# Editing a nanobody against a RelE/ParE family toxin

The target is a type II toxin-antitoxin system RelE/ParE family toxin from Actinomycetota.

Target sequence: MNPTDVELHDEIEAWLSRLGQRDWDRVAVIIDRLATSGAAVRMPLSRSLGDGLFELRFTLRQTARRITYRFTKDGRIVLLTTFRKQRGNERHEVARAKRVAAQCAIEYP

Starting nanobody (VHH): QVQLQESGGGLVQPGGSLRLSCAASGFTFRRYYMSWVRQAPEKGLEWVSTISTKELNIYYKDSVKGRFTVSRDNAKNTLYLQMNSLKPEDAAQYYCARVILLSEVSGVPDDILRGQGTQVTVSS

A model of the two together, with the target as the first chain:
Amino acid sequence: MNPTDVELHDEIEAWLSRLGQRDWDRVAVIIDRLATSGAAVRMPLSRSLGDGLFELRFTLRQTARRITYRFTKDGRIVLLTTFRKQRGNERHEVARAKRVAAQCAIEYP
Amino acid sequence: QVQLQESGGGLVQPGGSLRLSCAASGFTFRRYYMSWVRQAPEKGLEWVSTISTKELNIYYKDSVKGRFTVSRDNAKNTLYLQMNSLKPEDAAQYYCARVILLSEVSGVPDDILRGQGTQVTVSS
Repeated sequence: MNPTDVELHDEIEAWLSRLGQRDWDRVAVIIDRLATSGAAVRMPLSRSLGDGLFELRFTLRQTARRITYRFTKDGRIVLLTTFRKQRGNERHEVARAKRVAAQCAIEYP
Repeated sequence: QVQLQESGGGLVQPGGSLRLSCAASGFTFRRYYMSWVRQAPEKGLEWVSTISTKELNIYYKDSVKGRFTVSRDNAKNTLYLQMNSLKPEDAAQYYCARVILLSEVSGVPDDILRGQGTQVTVSS
């Protein structure tokens, strides 16, 4: 089974570069799981946010972490934004992710 | 379709230098980690170096650290490998490859998509 191509937007790359090795290893496994499962990935790991946007859901150092992503027309995955889930911030972060996804879709339909 | 084309190899004396290039097309180059791998005659592929999308994370095989420098120009869709202080053990066919799985950044990817390669020969 060939993994789905996963592309990293600038925000994700920058975030990964700031992780310590242990955190990086855990996040790499989660992203690779998305790559090997592709569109088959389901709750609890992934949730649809509407408008073609999805989020990866996991815990990092006992804190809930989200990575948003979308599929391109040719089936590739683009990781777009990341945020720590906090009380009251999800609506703002989802709106931001939708704006980033819309800009991404112009470059990668 | 994804295409990778390596160039810049040649014959060099021990201690010499070469600069390899890898021209990429058919994918969004700036969004992928890229690797150099090499293969000596009758040997398997050996990982050499990996560079992240913005050059914020760079990895080297221990035996080449301090001698090789990987870099990229995202505007030109080109990956580079500057090889200094070349040794006979560095002689190989060199390939660039796109990294698909992040767990493979310090190794040869399982499902490697690579170009035709460029030959590096080190002899006195």

The site is largely helical. It offers the target's acidic D5, E7, D10, E13, D25 and D32 alongside its nonpolar P3, L8, L16, W24, A28 and I31. Below, toxin residues are labelled "target" and all others belong to the nanobody. Numbering runs sequentially along each chain and follows no antibody scheme.

Every structure and outcome here is computed, not measured. Each mutant is built from and compared with the current lead, initially the starting nanobody.

## Y59H and L102V

This mutant's affinity probably sinks below the current lead's. Y59 only grazes target W24, whereas L102 in CDR3 rests against target W24, A28 and I31. Shorter valine may underfill that patch, though the mutant has no reliable pose to check.

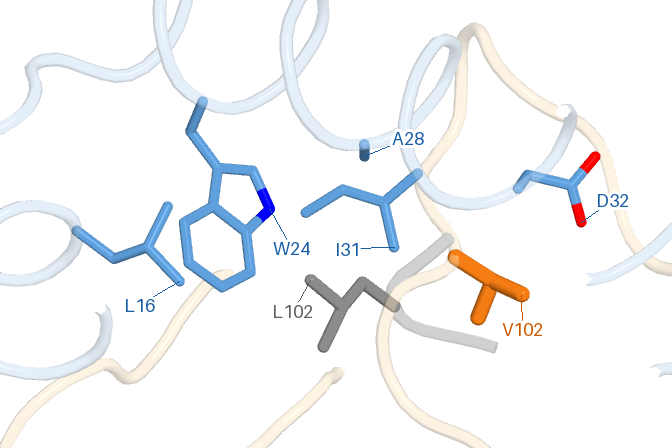
L102V beside target W24, A28, I31 and D32, with the old side chain gray, the new one orange and target residues blue. Here and below, any dashes link polar atoms that lie close in one sampled model; only those that persist from model to model count as bonds in the text.

## Y32D and R98D

If tested, this pair should come out far behind the current lead. Y32 in CDR1 touches target D5 and hydrogen-bonds to target E7, while R98 in CDR3 forms a salt bridge with target D5. The new pose is uncertain, but two aspartates would plausibly repel these acids.

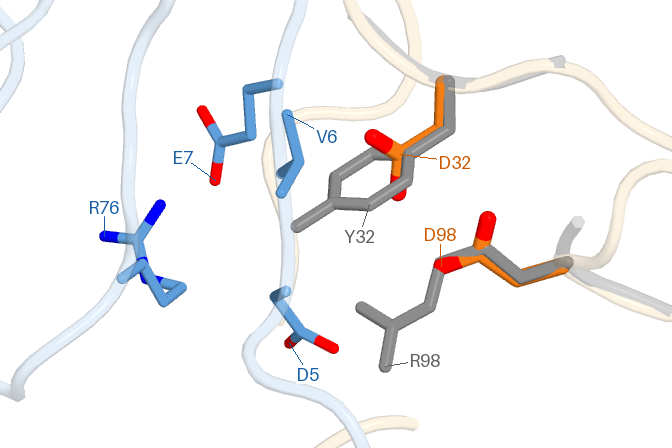
Y32D and R98D laid onto the earlier pose, near target D5 and E7.

## N57I and S106R

In predicted binding, the advantage goes to this mutant. In CDR2, N57 touches only target S17, whereas I57 also reaches target E13, L16 and W24. In CDR3, S106 has no lasting partner, but R106 meets target Q21 and pairs with target D25. Either nonpolar packing or charge pairing could explain the gain, and both edits enter the current lead.

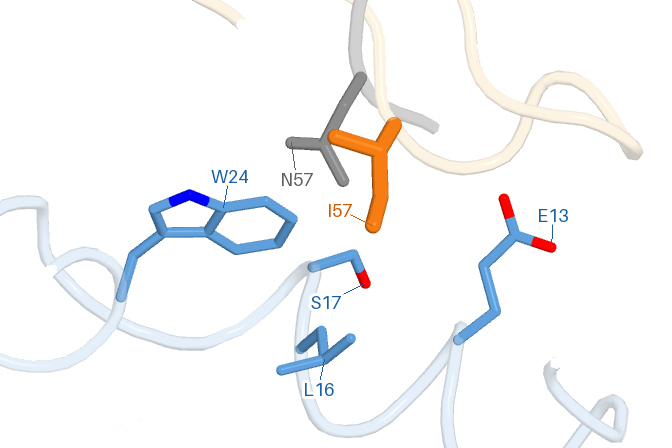
N57I among target E13, L16, S17 and W24.

## L56G and L102F

With these edits, the nanobody is expected to grip far worse. Glycine removes the CDR2 side chain lying against target E13, and phenylalanine may crowd target A28 and I31, where leucine fits. No dependable pose emerges to distinguish these explanations.

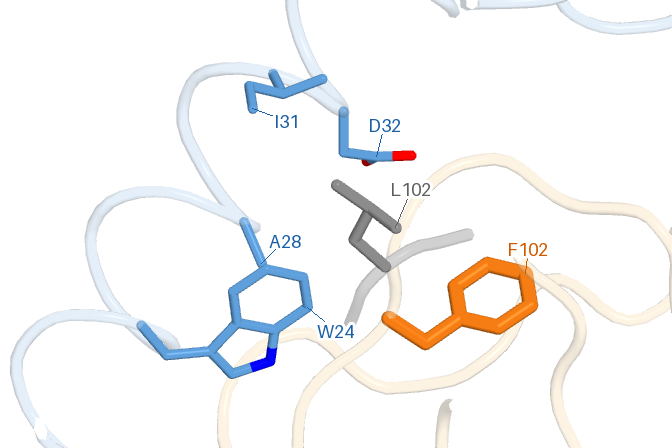
L102F near target W24, A28, I31 and D32.

## L101T and V105A

Affinity probably falls far below the current lead's. T101 keeps leucine's contact with target D32 but loses target P3, while A105 still touches target W24. Elsewhere, I57 loses target W24 and I100 loses target P3, suggesting that trimming CDR3 loosens packing more widely.

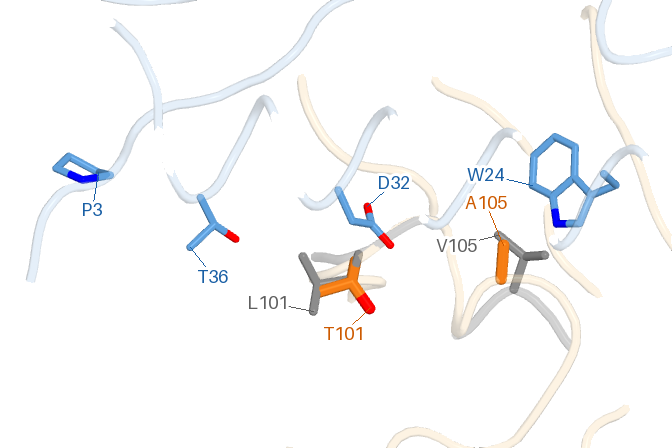
L101T and V105A with target P3, W24 and D32.

## R31E and L101H

In a binding test, this mutant should trail the current lead badly. R31 sits against the like-charged target R76, so reversing its charge looks attractive, but target acids also lie nearby. Histidine, meanwhile, puts a polar ring where leucine meets target P3 and D32. Without a trustworthy pose, the cause stays open.

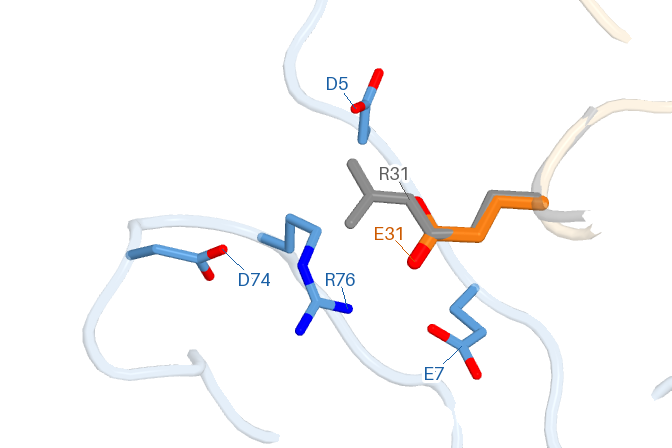
R31E laid onto the earlier pose, near target E7, D74 and R76.

## R31Y and R106Y

The computed comparison strongly favors the current lead. Y31 removes a positive charge beside target R76, but Y106 cannot keep arginine's salt bridge to target D25. That trade may be costly, although the mutant cannot be placed with confidence.

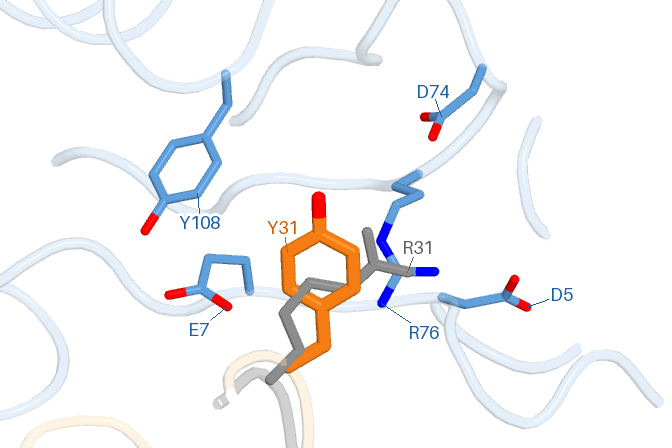
R31Y near target E7, R76 and Y108.

## T53S and L56R

With this pair, the nanobody is predicted to hold the target better. S53 gives up threonine's hydrogen bond to target E13, while R56 keeps leucine's contact there and adds target A14. Y32 also gains packing against target D5. A long, positive side chain plausibly suits this acidic stretch, and both edits are carried forward.

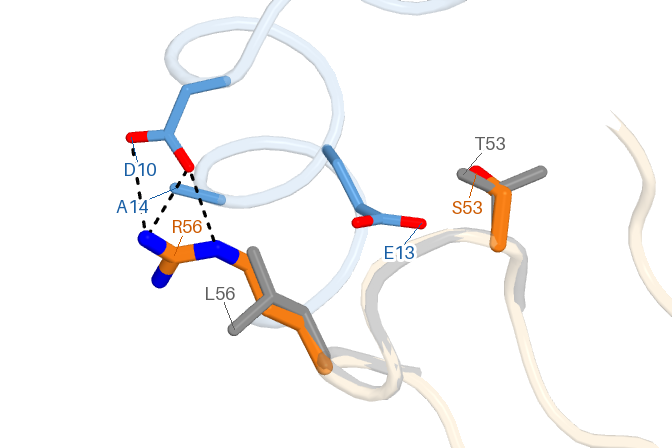
L56R and T53S beside target D10, E13 and A14.

## L102F and V105Y

This mutant's affinity probably drops far below the current lead's. F102 reaches target V6 and L8 but leaves target W24, which position 105 still touches. Y33 gains target W24 and loses its hydrogen bond to target E13. The larger rings may rearrange a fit that suits smaller side chains.

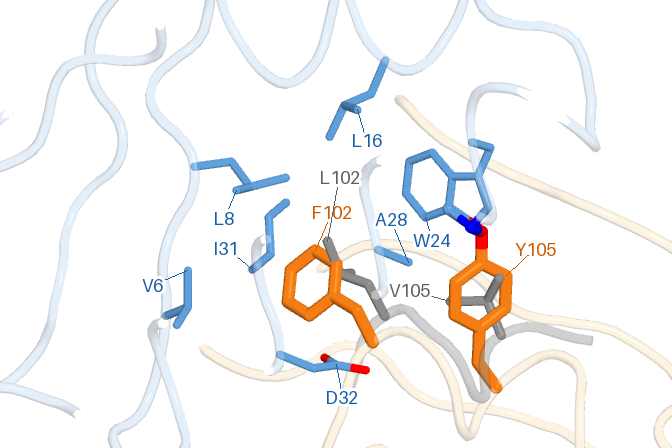
L102F and V105Y among target V6, L8, W24, A28 and I31.

## Y32N and R56K

If tested, these edits should finish behind the current lead. N32 loses tyrosine's hydrogen bond and packing with target D5, and K56 keeps target E13 but drops target A14. Charge is unchanged, so lost surface contact is the likelier explanation.

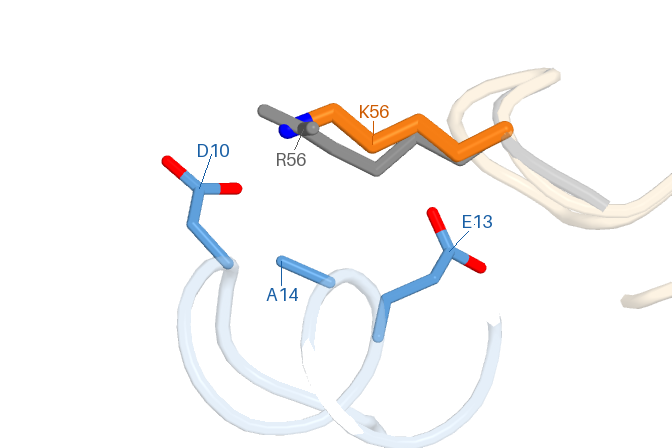
R56K beside target D10, E13 and A14.

## Y33F and R56W

Against the current lead, the mutant has the predicted advantage. F33 gives up the hydrogen bond to target E13, keeps target L8 and adds target W24. W56 extends arginine's packing to target D10, and both W56 and E55 gain backbone hydrogen bonds with target E13. Broad coverage may matter more than charge at position 56. Both edits join the current lead.

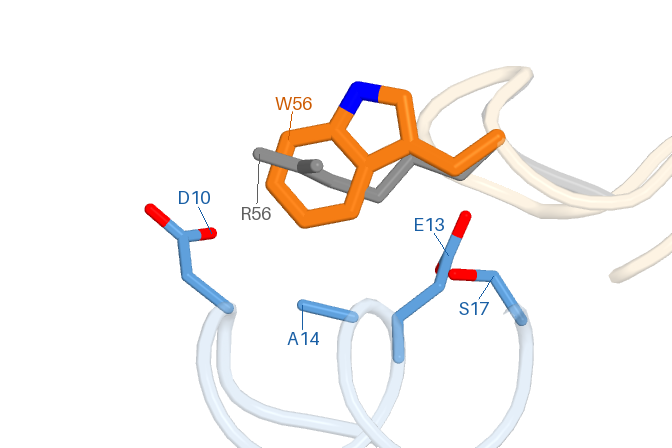
R56W with target D10, E13, A14 and S17.

## S53T and R106T

With these threonines, the modelled grip is far weaker. T53 gains hydrogen bonds to target E13, yet E55 and W56 lose theirs. T106 loses arginine's contact with target Q21, and L102 loses its backbone bond to target W24. The local gain seems outweighed by these losses.

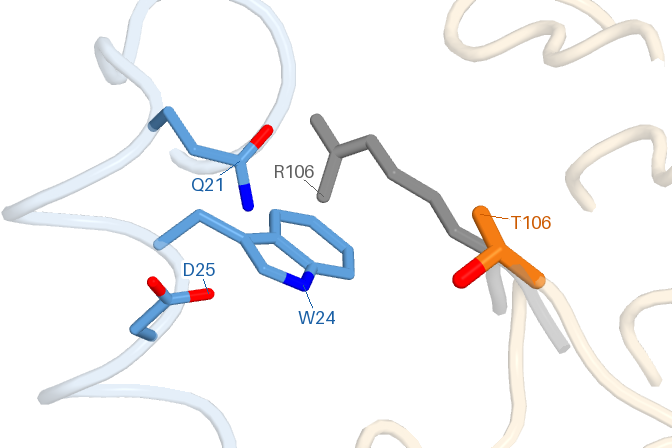
R106T near target Q21, W24 and D25.

## K54Y and L101V

Affinity probably ends up far below the current lead's. Y54 adds contact with target H9 but forfeits lysine's salt bridge to target D10. V101 loses target P3, and L102 lets go of target W24. Both charge pairing and CDR3 packing appear to suffer.

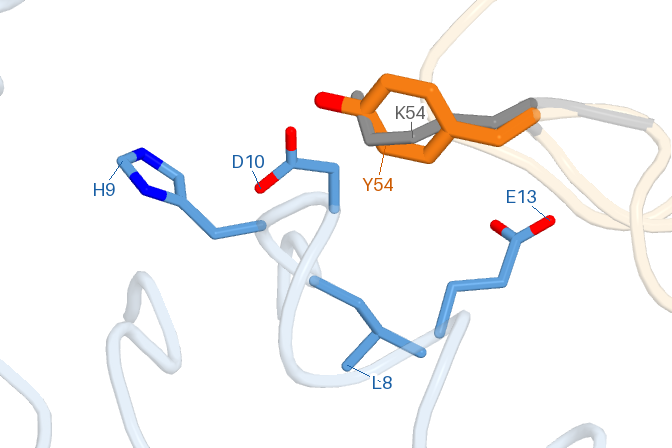
K54Y beside target H9, D10 and E13.

## S52G and W56L

Put to a test, this mutant should rank behind the current lead. Glycine loses serine's hydrogen bond to target E13. L56 lacks tryptophan's contact with target D10 and its backbone bond with target E13. New contacts from F33 and S53 to that glutamate apparently do not compensate.

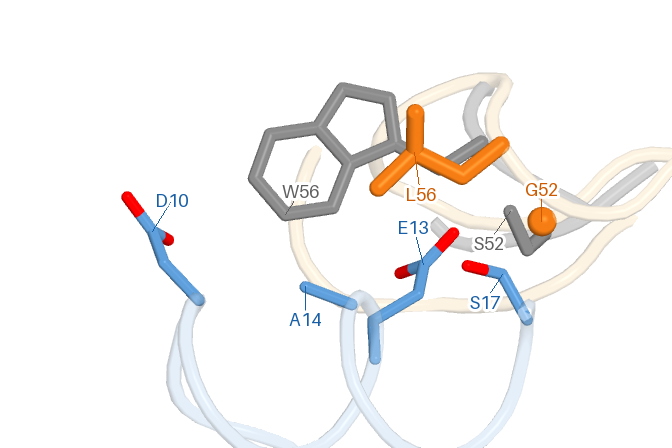
W56L and S52G with target D10, E13 and A14.

## W56L and L101G

On predicted binding, the current lead wins. L56 retains the backbone bond with target E13 this time, but again misses target D10. G101 loses target P3 and only brushes target D32. Both edits shed packing surface, so either could contribute.

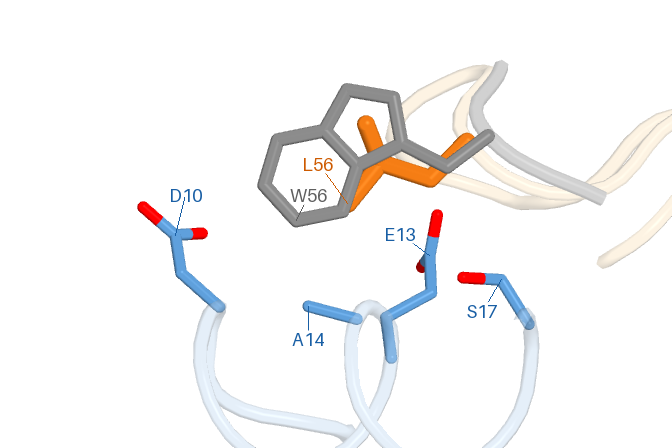
W56L near target D10, E13 and A14.

## S52F and E55K

With these edits, the nanobody should hold on far less tightly. F52 trades the hydrogen bond with target E13 for contact with target W24, which I57 loses. Positions 55 and 56 also lose their backbone bonds with target E13. Added bulk or reversed charge may unsettle CDR2.

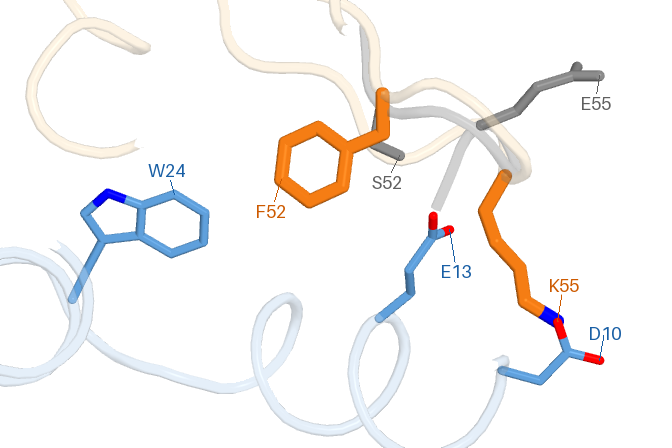
S52F and E55K with target D10, E13 and W24.

## Y32G and L101V

This mutant's affinity probably falls short of the current lead's. G32 loses tyrosine's hold on target D5, although R98 gains a salt bridge there. V101 still touches target P3 and D32, but L102 loses its backbone bond to target W24. The missing tyrosine is a plausible, unproven cause.

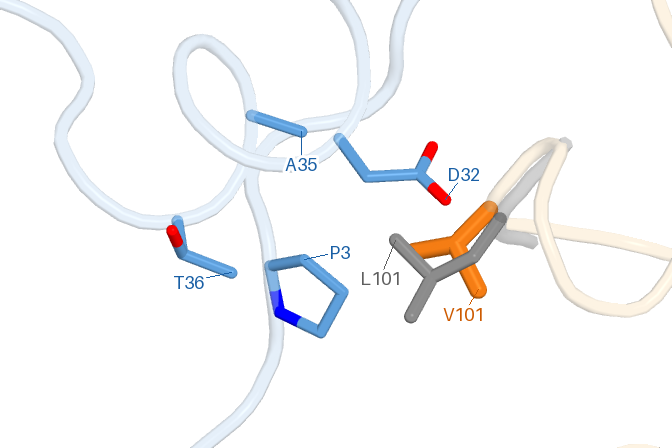
L101V near target P3, D32, A35 and T36.

## L101T and L102D

If tested, this pair should land far behind the current lead. The two leucines cover target P3, W24, A28, I31 and D32. No convincing pose is found for their replacements, but burying aspartate on a nonpolar patch beside target D32 would likely be costly.

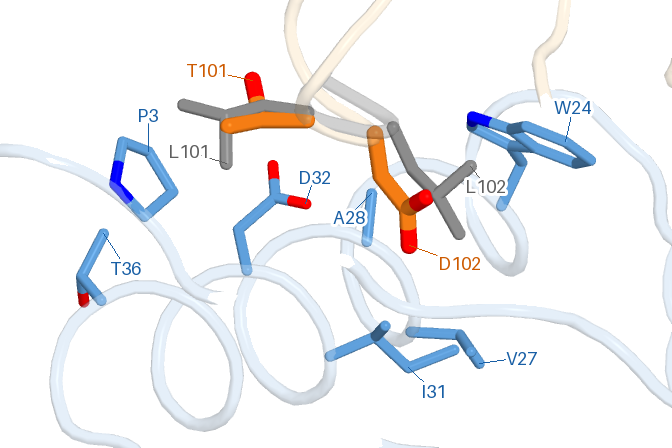
L102D and L101T laid onto the earlier pose, near target P3, W24, I31 and D32.

## S53N and I57R

The predicted advantage lies heavily with the current lead. R57 hydrogen-bonds to the backbone of target L16 and L19, but retains only target W24 among isoleucine's packing partners. N53 settles against target E13 while S52 loses its bond there. The new polar contacts seem a poor exchange.

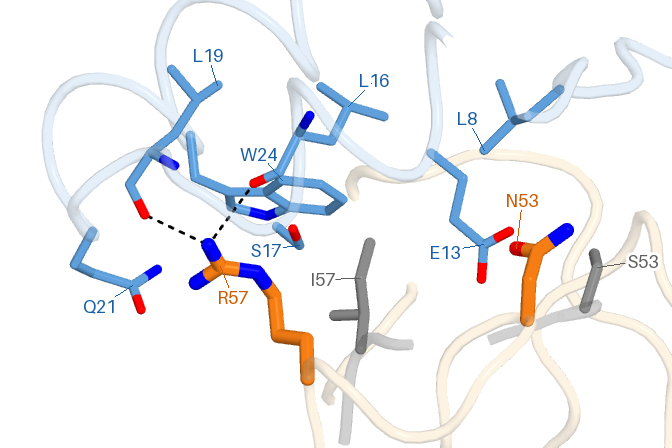
I57R and S53N among target E13, L16, S17, L19 and W24.

## The final design and what the target wants

The best design is the Y33F and R56W mutant. Relative to the start it carries Y33F, T53S, L56W, N57I and S106R, and it is predicted to bind far better, with a confidently modelled interface.

Final sequence: QVQLQESGGGLVQPGGSLRLSCAASGFTFRRYFMSWVRQAPEKGLEWVSTISSKEWIIYYKDSVKGRFTVSRDNAKNTLYLQMNSLKPEDAAQYYCARVILLSEVRGVPDDILRGQGTQVTVSS

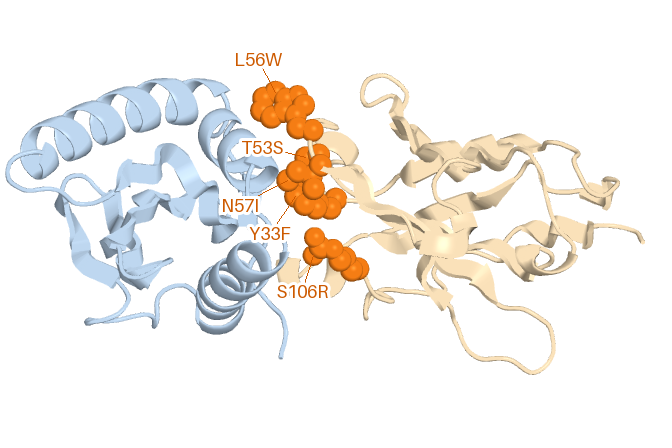
The final complex, with the target pale blue, the nanobody pale orange and side chains that differ from the start as orange spheres.

Because the edits come in pairs, preferences at single positions are inferences. In CDR2, the predictions favor a loop gathered around target E13, with a small hydroxyl at S52 and backbone hydrogen bonds at positions 54 to 56. They also favor lysine at 54 opposite target D10, a broad ring at 56, and a branched nonpolar residue at 57 against target L16 and W24.

In CDR3, they favor medium-sized aliphatic side chains: L101 on target P3, L102 on target W24, A28 and I31, and V105 on target W24. The unedited S103 hydrogen-bonds to target D32, and a long arginine at 106 reaches target Q21. In CDR1, they favor aromatics, with Y32 on target D5 and F33 on target L8 and W24.

The predictions disfavor acids facing target D5, E7 or D32, shrinking the CDR3 leucines, bulky rings at 52 or 102, and arginine at 57. An added contact tends to pay off when the surrounding packing and hydrogen bonds largely survive it.